# What Improved an Antibody Against an HPr Domain-Containing Protein

The target was an HPr domain-containing protein from *Bacillus taeanensis*; the sequence shown may be one domain of it.

Target sequence: MELTTPCLMTKHFDHQKILKLVSKANQFDSYILIVLDQKLINAKSILSAAALNGITGQIRLRAKGTDSEQALETLKQICIEC

Starting antibody Fv, with HC and LC each numbered sequentially from its own first residue: VH: QVQLKESGPGLVAPSQSLSITCTVSGFSLTGSIVNWVRQPPGKGLEWLGMIYGNGDTRYNSALKSRLSISKDNSKSQVFLKMNSLHTDDTARYYCARSYPLSMAYWGQGTTLTVSS VL: DIQMTQSPASLSASVGETVTITCRASGNILGYLAWYQQKQGKSPQLLVYYADELADGVPSRFSGSGSGTQYSLKINSLQPEDFGSYYCQHSLNFPRTFGGGTKLEIK

Computed backbone of the complex, before any changes:
């Protein structure tokens, strides 16, 4: 039901990548959170996701819902894009 | 709880087509990713492809021209079809559910023998 | 496509020994690597995902490590139930590919 996966951001997030991530996250029914240090970021909210600007390295994705497996796989691919 | 079971014809002649069915229970195909993997006798594992919950597919590059993966969500079934069979396609065929970044739940597999 | 080269192809060891199996990727897979165990006549079972995360129920004597193109599975204090075949697989992108396998046998 709730799934979590590590996700490596190979290139720092900019505005375009944040918009792409939020857009893709909104295509899924699952609740999707990004765990950054001790912060929980709503992947479906542009305001929340703005905190990702300039961030690189390992984060964790957390998803709860019936489509959480596809959601995590799809968002992981965005994290690793150059 | 989560279960996958493969069923297929067992023996098929060369140049014919294969159809193997993976029947799942304990989870819904609309939100899940299912993979197909094969293993020739005495050899290693080979990933064949996968189908997303929304029906999108990905295939092994070397086999893509001969493979088709589809599903019927209402019957909880995933289908593997392979055309133009060779004796080299003799293997045990598995379906497996992804979770996460890996295949945590596997069927028992079904053996296909391609022989004249 | 990313190819996985696994070594050794076979390995003999005694109960109580520590062994290490390695996997090399033809390109950087960024830690997106899993290890599977397959006992004779059985389906594969997941041991490790994302290079070093143990799957549920896997004994702590198993550990994964590595980054970039080089990855290892270490089995401390071998038990009789650990003998069988081991496979790595990358999950960076498509296609997914497996290593050639390592057969771990009783000495």
């Amino acid at each position: 039901m709730e799934l979590t996966t590590p996700c490596l951001m190979t290139k720092h997030f900019d505005h375009q990548k944040i918009l792409k991530l939020v857009s893709k996250a909104n295509q899924f029914d699952s609740y999707i959170l990004i765990v950054l240090d001790q912060k929980l970021i709503n992947a479906k909210s542009i305001l929340s996701a703005a905190a990702l600007n300039g961030i690189t390295g390992q984060i964790r994705l957390r998803a709860k819902g019936t489509d959480s497996e596809q959601a995590l796989e799809t968002l992981k691919q965005i994290c690793i894009e150059c | 709880q989560v279960q996958l079971k493969e069923s297929g014809p067992g023996l098929v002649a060369p140049s014919q087509s294969l159809s193997i069915t993976c029947t799942v229970s304990g989870f819904s195909l609309t939100g899940s990713i299912v993979n197909w993997v094969r293993q020739p006798p005495g050899k290693g594992l080979e990933w064949l492809g996968m189908i997303y919950g929304n029906g999108d597919t990905r295939y092994n590059s070397a086999l893509k021209s001969r493979l088709s993966i589809s599903k019927d969500n209402s019957k909880s079934q995933v289908f593997l079809k392979m055309n133009s069979l060779h004796t080299d396609d003799t293997a045990r065929y598995y379906c497996a559910r992804s979770y996460p970044l890996s295949m945590a739940y596997w069927g028992q597999g079904t053996t296909l023998t391609v022989s004249s | 496509d990313i190819q996985m080269t696994q070594s050794p192809a076979s390995l003999s060891a005694s109960v109580g020994e520590t062994v290490t199996i390695t996997c090399r990727a033809s390109g950087n897979i960024l830690g997106y690597l899993a290890w599977y165990q397959q006992k004779q006549g059985k389906s594969p079972q997941l041991l490790v995902y994302y290079a070093d995360e143990l799957a549920d129920g896997v004994p702590s004597r198993f550990s994964g490590s590595g980054s970039g193109t080089q990855y290892s599975l270490k089995i401390n204090s071998l038990q009789p139930e650990d003998f069988g075949s081991y496979y790595c697989q990358h999950s960076l992108n498509f296609p997914r590919t497996f290593g050639g396998g390592t057969k771990l046998e009783i000495k």

Every structure and every verdict on binding below was computed by a predictor, not measured in a laboratory.

## 1. LC S91D

This design carried one mutation, LC S91D, in the third light-chain loop. S91 made a hydrogen bond to target K76 through its backbone, so its side chain was not part of that bond.

Binding of the target by this binder after LC S91D was predicted to remain comparable, and the starting design stayed the template. D91 kept the backbone bond to K76, and HC P100 gained contact with target L72. The likely reason for the small effect is that the bond did not depend on the side chain that changed.

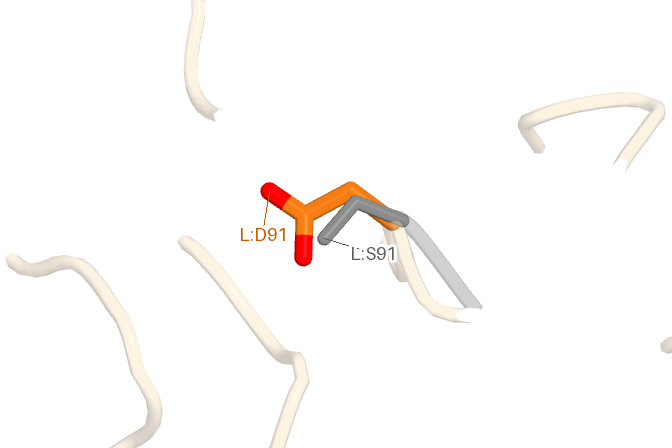
Close-up of LC S91D, with the old side chain in gray and the new one in orange; target residues would be blue, but none is close enough to be drawn. Here and below, any dashes link polar atoms that lie close in one sampled model; only those that persist from model to model count as bonds in the text.

## 2. LC Y32F + LC E53D

Two light-chain mutations came together. Y32, in the first loop, used its side chain to hydrogen-bond the backbone of target L8 and lay against K76 and I80. E53, near the second loop, came only marginally close to target R60.

Entry for the LC Y32F + E53D variant of this binder. Predicted verdict: impaired binder. The template was kept. Neither new residue was placed reliably in the model, so the contacts could not explain the result. Phenylalanine lacks tyrosine's hydroxyl and so cannot make its side-chain hydrogen bond, which may have contributed, but the two mutations were not separated.

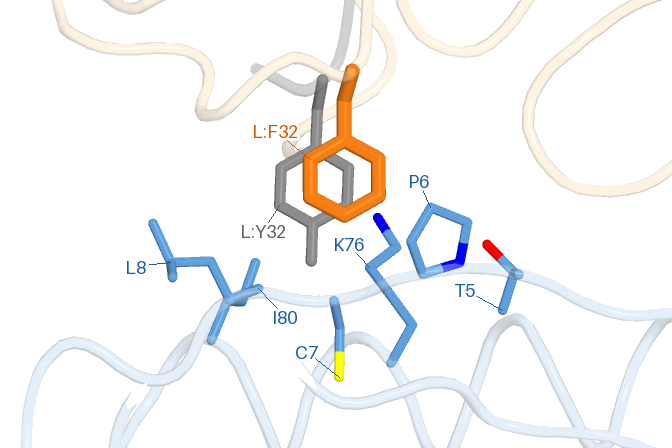
Close-up of LC Y32F with target residues T5, P6, C7, L8, K76 and I80.

## 3. HC Y52F + HC P100S

Both mutations were in the heavy chain. Y52, in the second loop, lay against target Q70 and E73. P100, in the third loop, sat at the margin of contact with T4.

The HC Y52F + P100S variant was predicted to engage the target more strongly than the template did, and it became the new template. F52 kept its contacts with Q70 and E73. S100 made a backbone hydrogen bond to E69, as did L101, and LC F94 reached E73, while the salt bridge from HC R97 to E69 disappeared. The new backbone bonds may have outweighed that lost charge pair, though neither mutation could be credited alone.

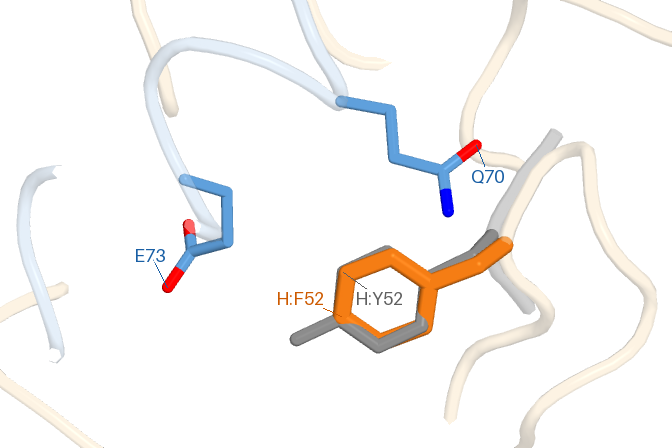
Close-up of HC Y52F with target residues Q70 and E73.

## 4. HC G31K + HC N54S + HC Y99V + LC Y32N

Four mutations arrived at once. In the heavy chain, G31 was near target T66 and D67, N54 hydrogen-bonded Q70 through both backbone and side chain, and Y99 lay against M1 and L3. In the light chain, Y32 now hydrogen-bonded the backbone of P6 and touched K76.

I'd call HC G31K + N54S + Y99V + LC Y32N a loser for binding the target, by a large predicted margin. The template did not change. None of the new residues had a dependable modelled position. Three of the four replaced a side chain with a smaller one, so lost contact area is a plausible cause, but blame could not be divided among them.

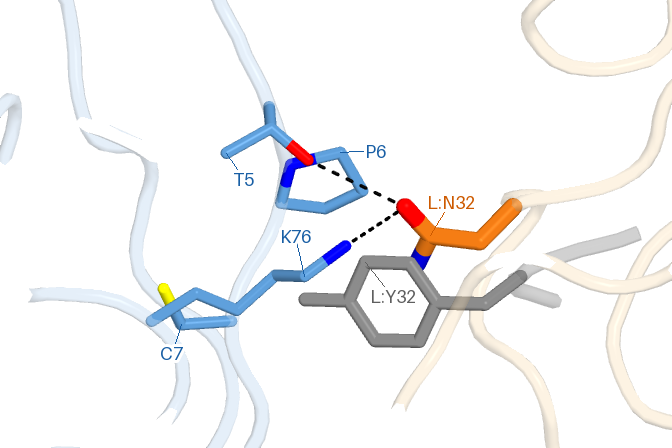
Close-up of LC Y32N with target residues T5, P6, C7 and K76.

## 5. HC S100N

This was a single mutation in the third heavy-chain loop. S100 held target E69 with a backbone hydrogen bond.

The binder bearing HC S100N was predicted to perform like the template, which was retained. N100 preserved the backbone bond to E69, and LC Y50 gained contact with T4. As with LC S91D, the side chain probably mattered little because the backbone made the bond.

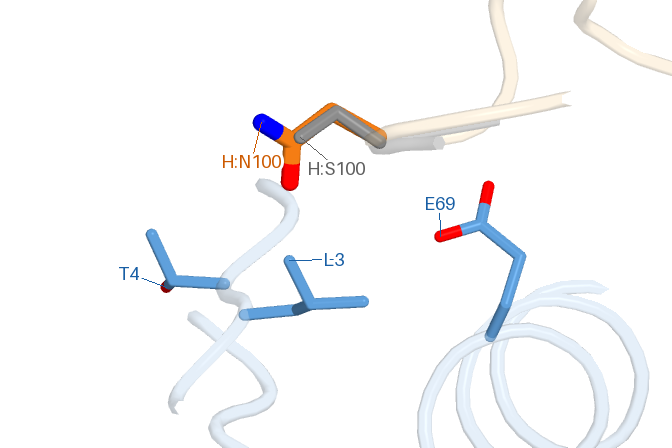
Close-up of HC S100N with target residues L3, T4 and E69.

## 6. HC G31N + HC I33F + HC G53N + HC Y99F

All four mutations were in heavy-chain loops. G31 was near target T66 and D67. I33 lay against E69, Q70 and E73. G53 made a backbone hydrogen bond to Q70, and Y99 covered M1 and L3.

Binding after HC G31N + I33F + G53N + Y99F was predicted to be much weaker, so the template stood. The model gave no trustworthy placement for any of the four. Three of them added bulk, which may have disturbed a closely fitted surface, but the contacts could not confirm this.

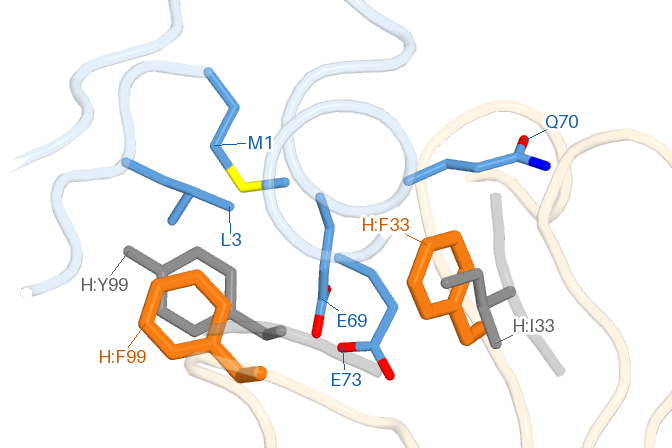
Close-up of HC I33F and HC Y99F with target residues M1, L3, E69, Q70 and E73.

## 7. LC L30W

One mutation fell in the first light-chain loop, where L30 made a hydrophobic contact with target L8.

Binding of the target by this binder after LC L30W was predicted to remain comparable, and the template was unchanged. W30 still touched L8 and also reached T10. One nonpolar side chain had replaced another, which probably explains the similar result; the extra reach brought no clear predicted gain.

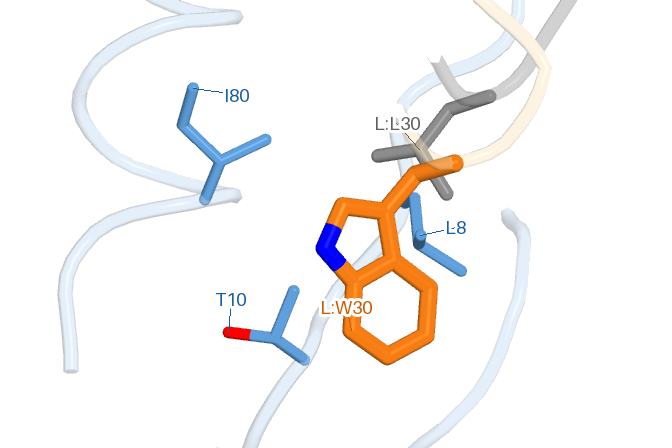
Close-up of LC L30W with target residues L8, T10 and I80.

## 8. LC Y50I

This mutation was in the second light-chain loop. Y50 rested against target P6.

Entry for the LC Y50I variant of this binder. Predicted verdict: equivalent binder. The template was kept. I50 held the same contact with P6, which suggests that an aromatic ring was not essential there.

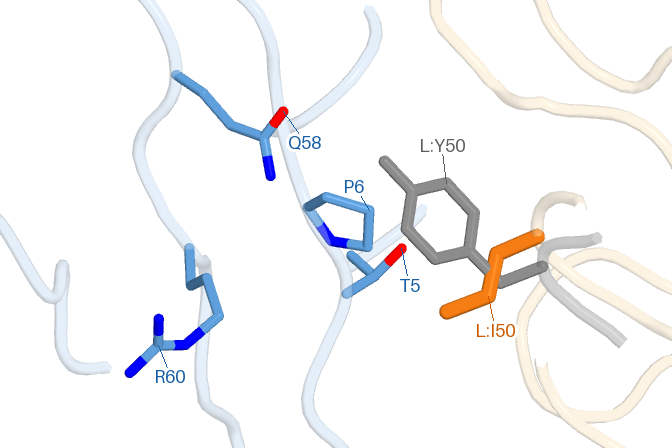
Close-up of LC Y50I with target residues T5, P6, Q58 and R60.

## 9. HC F52Y + LC L30R

One mutation fell in each chain. HC F52 lay against target Q70 and E73, and LC L30 touched L8.

The HC F52Y + LC L30R variant was predicted to engage the target less strongly than the template did, and it was not carried forward. Y52 kept both contacts. R30 touched L8 and I80 and added a side-chain hydrogen bond to the backbone of I80, while HC L101 lost its backbone bond to E69. Placing a charged side chain beside nonpolar L8 and I80 may have been costly, but HC F52Y could have contributed too.

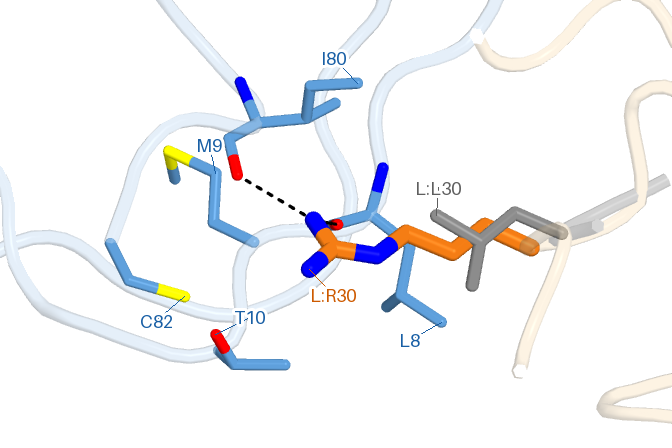
Close-up of LC L30R with target residues L8, M9, T10, I80 and C82.

## 10. HC S98T

This was a single mutation in the third heavy-chain loop, where S98 touched target E69.

I'd call HC S98T neutral for binding the target, as far as the prediction goes, and the template remained. T98 was only loosely in contact with E69, and LC Y50 lost its contact with P6. Threonine keeps serine's hydroxyl and adds little bulk, which may be why the change was tolerated.

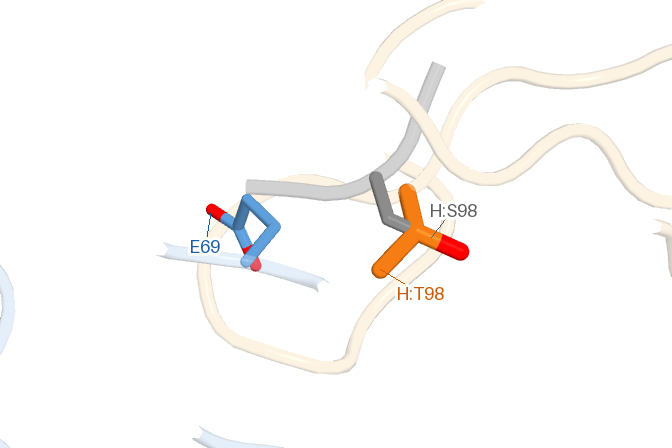
Close-up of HC S98T with target residue E69.

## 11. HC G31K + HC R97Y + HC Y99E + LC Y50W

Four mutations were combined. In the heavy chain, G31 was near target T66 and D67, R97 was at the edge of contact with M1, and Y99 lay against M1 and L3. LC Y50 covered P6.

The binder bearing HC G31K + R97Y + Y99E + LC Y50W was predicted to underperform the template, which was kept. K31 contacted T66, but Y97 had no steady partner, E99 left M1 and L3 for a marginal contact with E69, and W50 was only close to T4. HC L101 gained contact with E69, while LC L92 lost its backbone bond to K76. Swapping tyrosine for a charged residue beside nonpolar M1 and L3 was a plausible weakness, though not an isolated one.

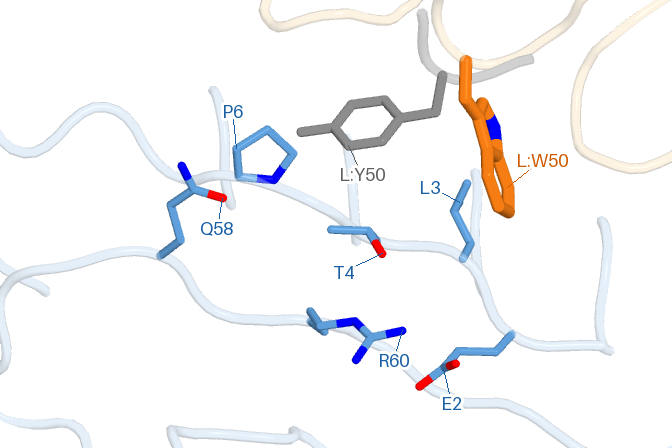
Close-up of LC Y50W with target residues E2, L3, T4, P6, Q58 and R60.

## 12. HC N54R + LC Y32W

Two mutations came together. HC N54 hydrogen-bonded target Q70 through backbone and side chain. LC Y32 hydrogen-bonded the backbone of P6 with its side chain and touched K76.

Binding after HC N54R + LC Y32W was predicted to be stronger, and this design became the template. R54 kept its backbone bond to Q70, contacted Q70 and F28, and hydrogen-bonded the backbone of Q27 with its side chain. W32 lost the bond to P6 but lay against T5 and K76, and HC L101 contacted E69. Both new side chains were larger and probably covered more of the target; their separate shares were unknown.

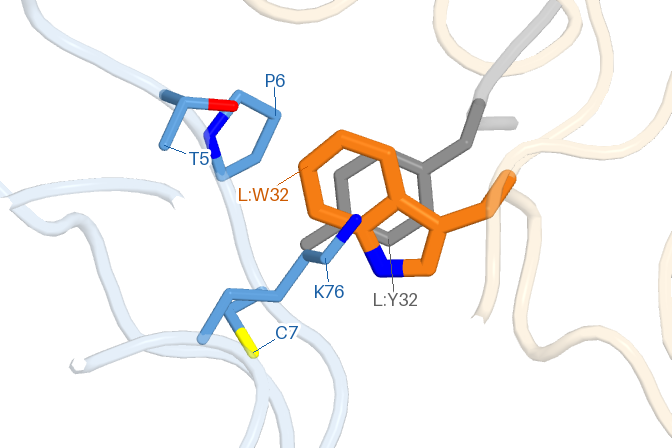
Close-up of LC Y32W with target residues T5, P6, C7 and K76.

## 13. HC G31D + HC F52Y

Both mutations were in the heavy chain. G31 was close to target T66, D67 and E69, and F52 lay against Q70 and E73.

Binding of the target by this binder after HC G31D + F52Y was predicted to deteriorate, so the template stayed. D31 contacted T66, Y52 kept its contacts, and LC L30 lost T10. Bringing a negative charge near D67 and E69 may have caused repulsion, but the pair was not separated.

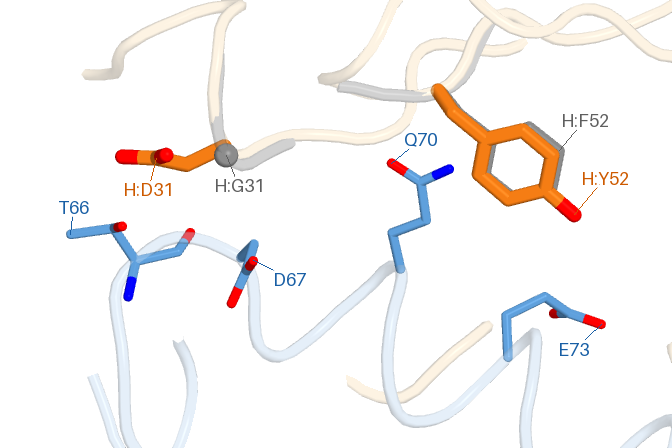
Close-up of HC G31D and HC F52Y with target residues T66, D67, Q70 and E73.

## 14. HC I33T + HC F52Y + LC L30Y + LC G31V

Four mutations were made, two per chain. HC I33 touched target E69, and HC F52 touched Q70 and E73. LC L30 lay against T10 and I80, while LC G31 had no steady contact.

Entry for the HC I33T + F52Y + LC L30Y + G31V variant of this binder. Predicted verdict: improved binder, by a large margin. It became the template. Y52 contacted E69 and Q70, Y30 contacted L8 and I80, and V31 contacted P6 and L8. Elsewhere, HC R54 moved from Q27, F28 and Q70 to D67, HC D56 touched Q70, and HC S98 hydrogen-bonded E69. The added nonpolar contact from V31 probably helped, but the gain belonged to the group.

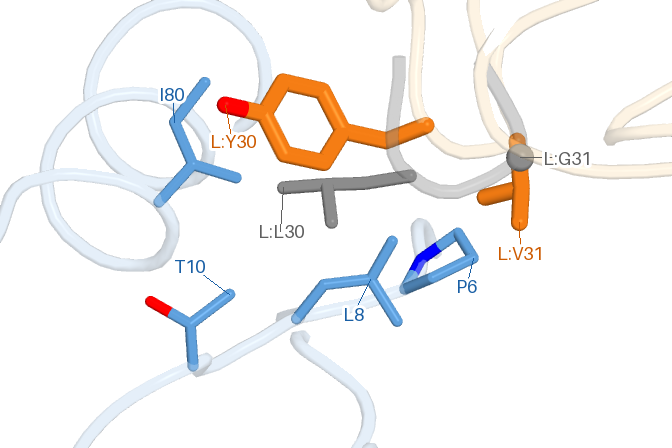
Close-up of LC L30Y and LC G31V with target residues P6, L8, T10 and I80.

## 15. HC Y52R + HC S98Y + LC W32F + LC S91T

Four mutations were combined again. HC Y52 touched target E69 and Q70, and HC S98 hydrogen-bonded E69. LC W32 hydrogen-bonded T5 and spread over P6, L8, K76 and I80. LC S91 kept its backbone bond to K76.

The HC Y52R + S98Y + LC W32F + S91T variant was predicted to engage the target far less strongly than the template did, and it was dropped. The mutated residues had no reliable modelled positions, so the contacts left the cause open. The smaller ring at LC 32 may have covered less of the target.

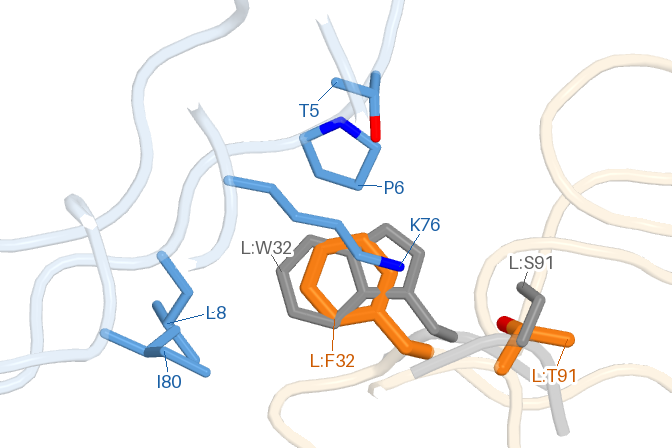
Close-up of LC W32F and LC S91T with target residues T5, P6, L8, K76 and I80.

## 16. LC W32D

This mutation tested LC 32 alone. W32 hydrogen-bonded target T5 and covered P6, L8, K76 and I80.

I'd call LC W32D a loser for binding the target, with a large predicted drop. The template was kept. D32 formed a salt bridge with K76 but lost T5, P6, L8 and I80. HC Y52, R54 and L101 gained some contacts, while HC S98 lost its bond to E69 and HC D56 lost touch with Q70. One charge pair probably could not replace the broad contact of a large aromatic side chain.

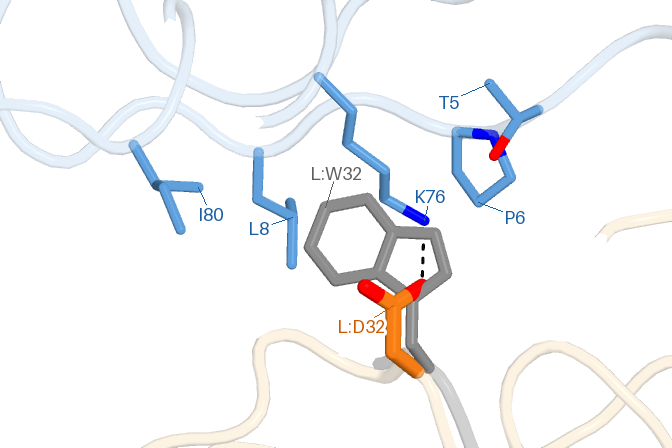
Close-up of LC W32D with target residues T5, P6, L8, K76 and I80.

## 17. LC Y50N

This was a single mutation in the second light-chain loop. In this template, Y50 touched target T4, T5 and P6, and its side chain hydrogen-bonded T5 and the backbone of T4.

The binder bearing LC Y50N was predicted to outperform the template, and it took over that role. N50 kept only the contact with P6. The listed contacts did not explain the gain, since more were lost than made; the smaller polar residue evidently suited the model, for reasons that remained unclear.

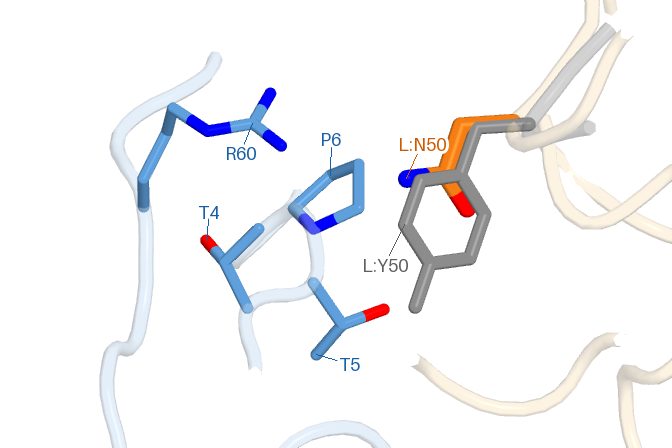
Close-up of LC Y50N with target residues T4, T5, P6 and R60.

## 18. HC Y52R

This mutation tested HC 52 alone. Y52 lay against target E69 and Q70.

Binding after HC Y52R was predicted to be much weaker, and the template was kept. R52 formed a salt bridge with E73 and touched Q70. HC T33 gained a hydrogen bond to E69, and LC W32 gained contacts at P6 and C7. However, HC D56 lost its hydrogen bond and contact with Q70, and HC S98 lost its bond to E69. The new charge pair probably did not repay those losses.

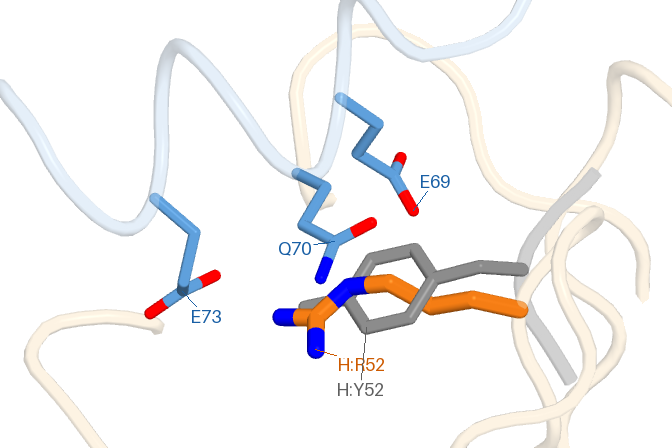
Close-up of HC Y52R with target residues E69, Q70 and E73.

## The best design

The best design overall was the one that introduced LC Y50N. Relative to the start it carried HC I33T + N54R + P100S and LC L30Y + G31V + Y32W + Y50N; HC 52 had returned to its original tyrosine. It was predicted to bind far better than the starting design.

Final design: VH: QVQLKESGPGLVAPSQSLSITCTVSGFSLTGSTVNWVRQPPGKGLEWLGMIYGRGDTRYNSALKSRLSISKDNSKSQVFLKMNSLHTDDTARYYCARSYSLSMAYWGQGTTLTVSS VL: DIQMTQSPASLSASVGETVTITCRASGNIYVWLAWYQQKQGKSPQLLVYNADELADGVPSRFSGSGSGTQYSLKINSLQPEDFGSYYCQHSLNFPRTFGGGTKLEIK

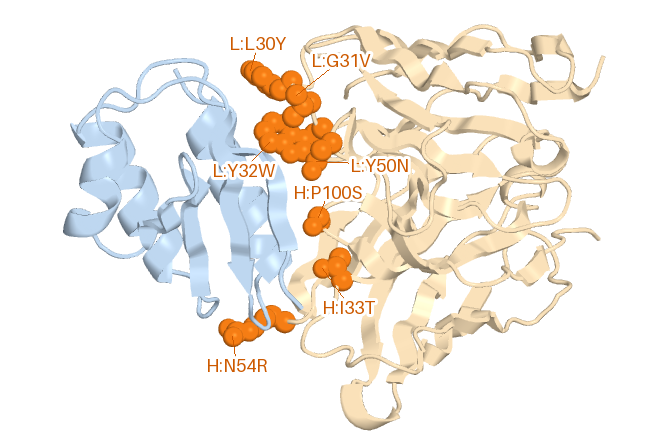
The whole final complex, with the target in pale blue, the binder in pale orange, and the side chains that differ from the start as orange spheres.

## What this target wants from a binder

The predictions favor a large aromatic residue at LC 32, above all tryptophan, against P6, L8, K76 and I80. Aspartate failed there on its own despite its salt bridge; phenylalanine and asparagine appeared only in losing combinations. Beside it, LC 30 accepted leucine or tryptophan about equally, and tyrosine belonged to a winning group. Arginine there came only with a loss, shared with another mutation. Valine at LC 31 also belonged to that winning group.

At HC 52, the predictions favor an aromatic residue near E69, Q70 and E73. Arginine was clearly poor when tested alone. Tyrosine and phenylalanine each appeared in winning designs, so the choice between them is unsettled.

The acidic residues D29 and D67 favor a positive side chain at HC 54, where arginine formed salt bridges with both in the final model. Its benefit was never separated from that of LC Y32W. HC Y99, against M1 and L3, is best left alone: every replacement came in a losing combination, though none was tested singly. The same caution applies to HC G31.

Where the backbone makes the bond, as at LC 91 and HC 100, some side-chain changes were tolerated. LC 50 favored a small polar asparagine, although the contacts do not show why.

The main thing to avoid is trading broad contact for a single charge pair. At both HC 52 and LC 32, a new salt bridge accompanied a large predicted loss.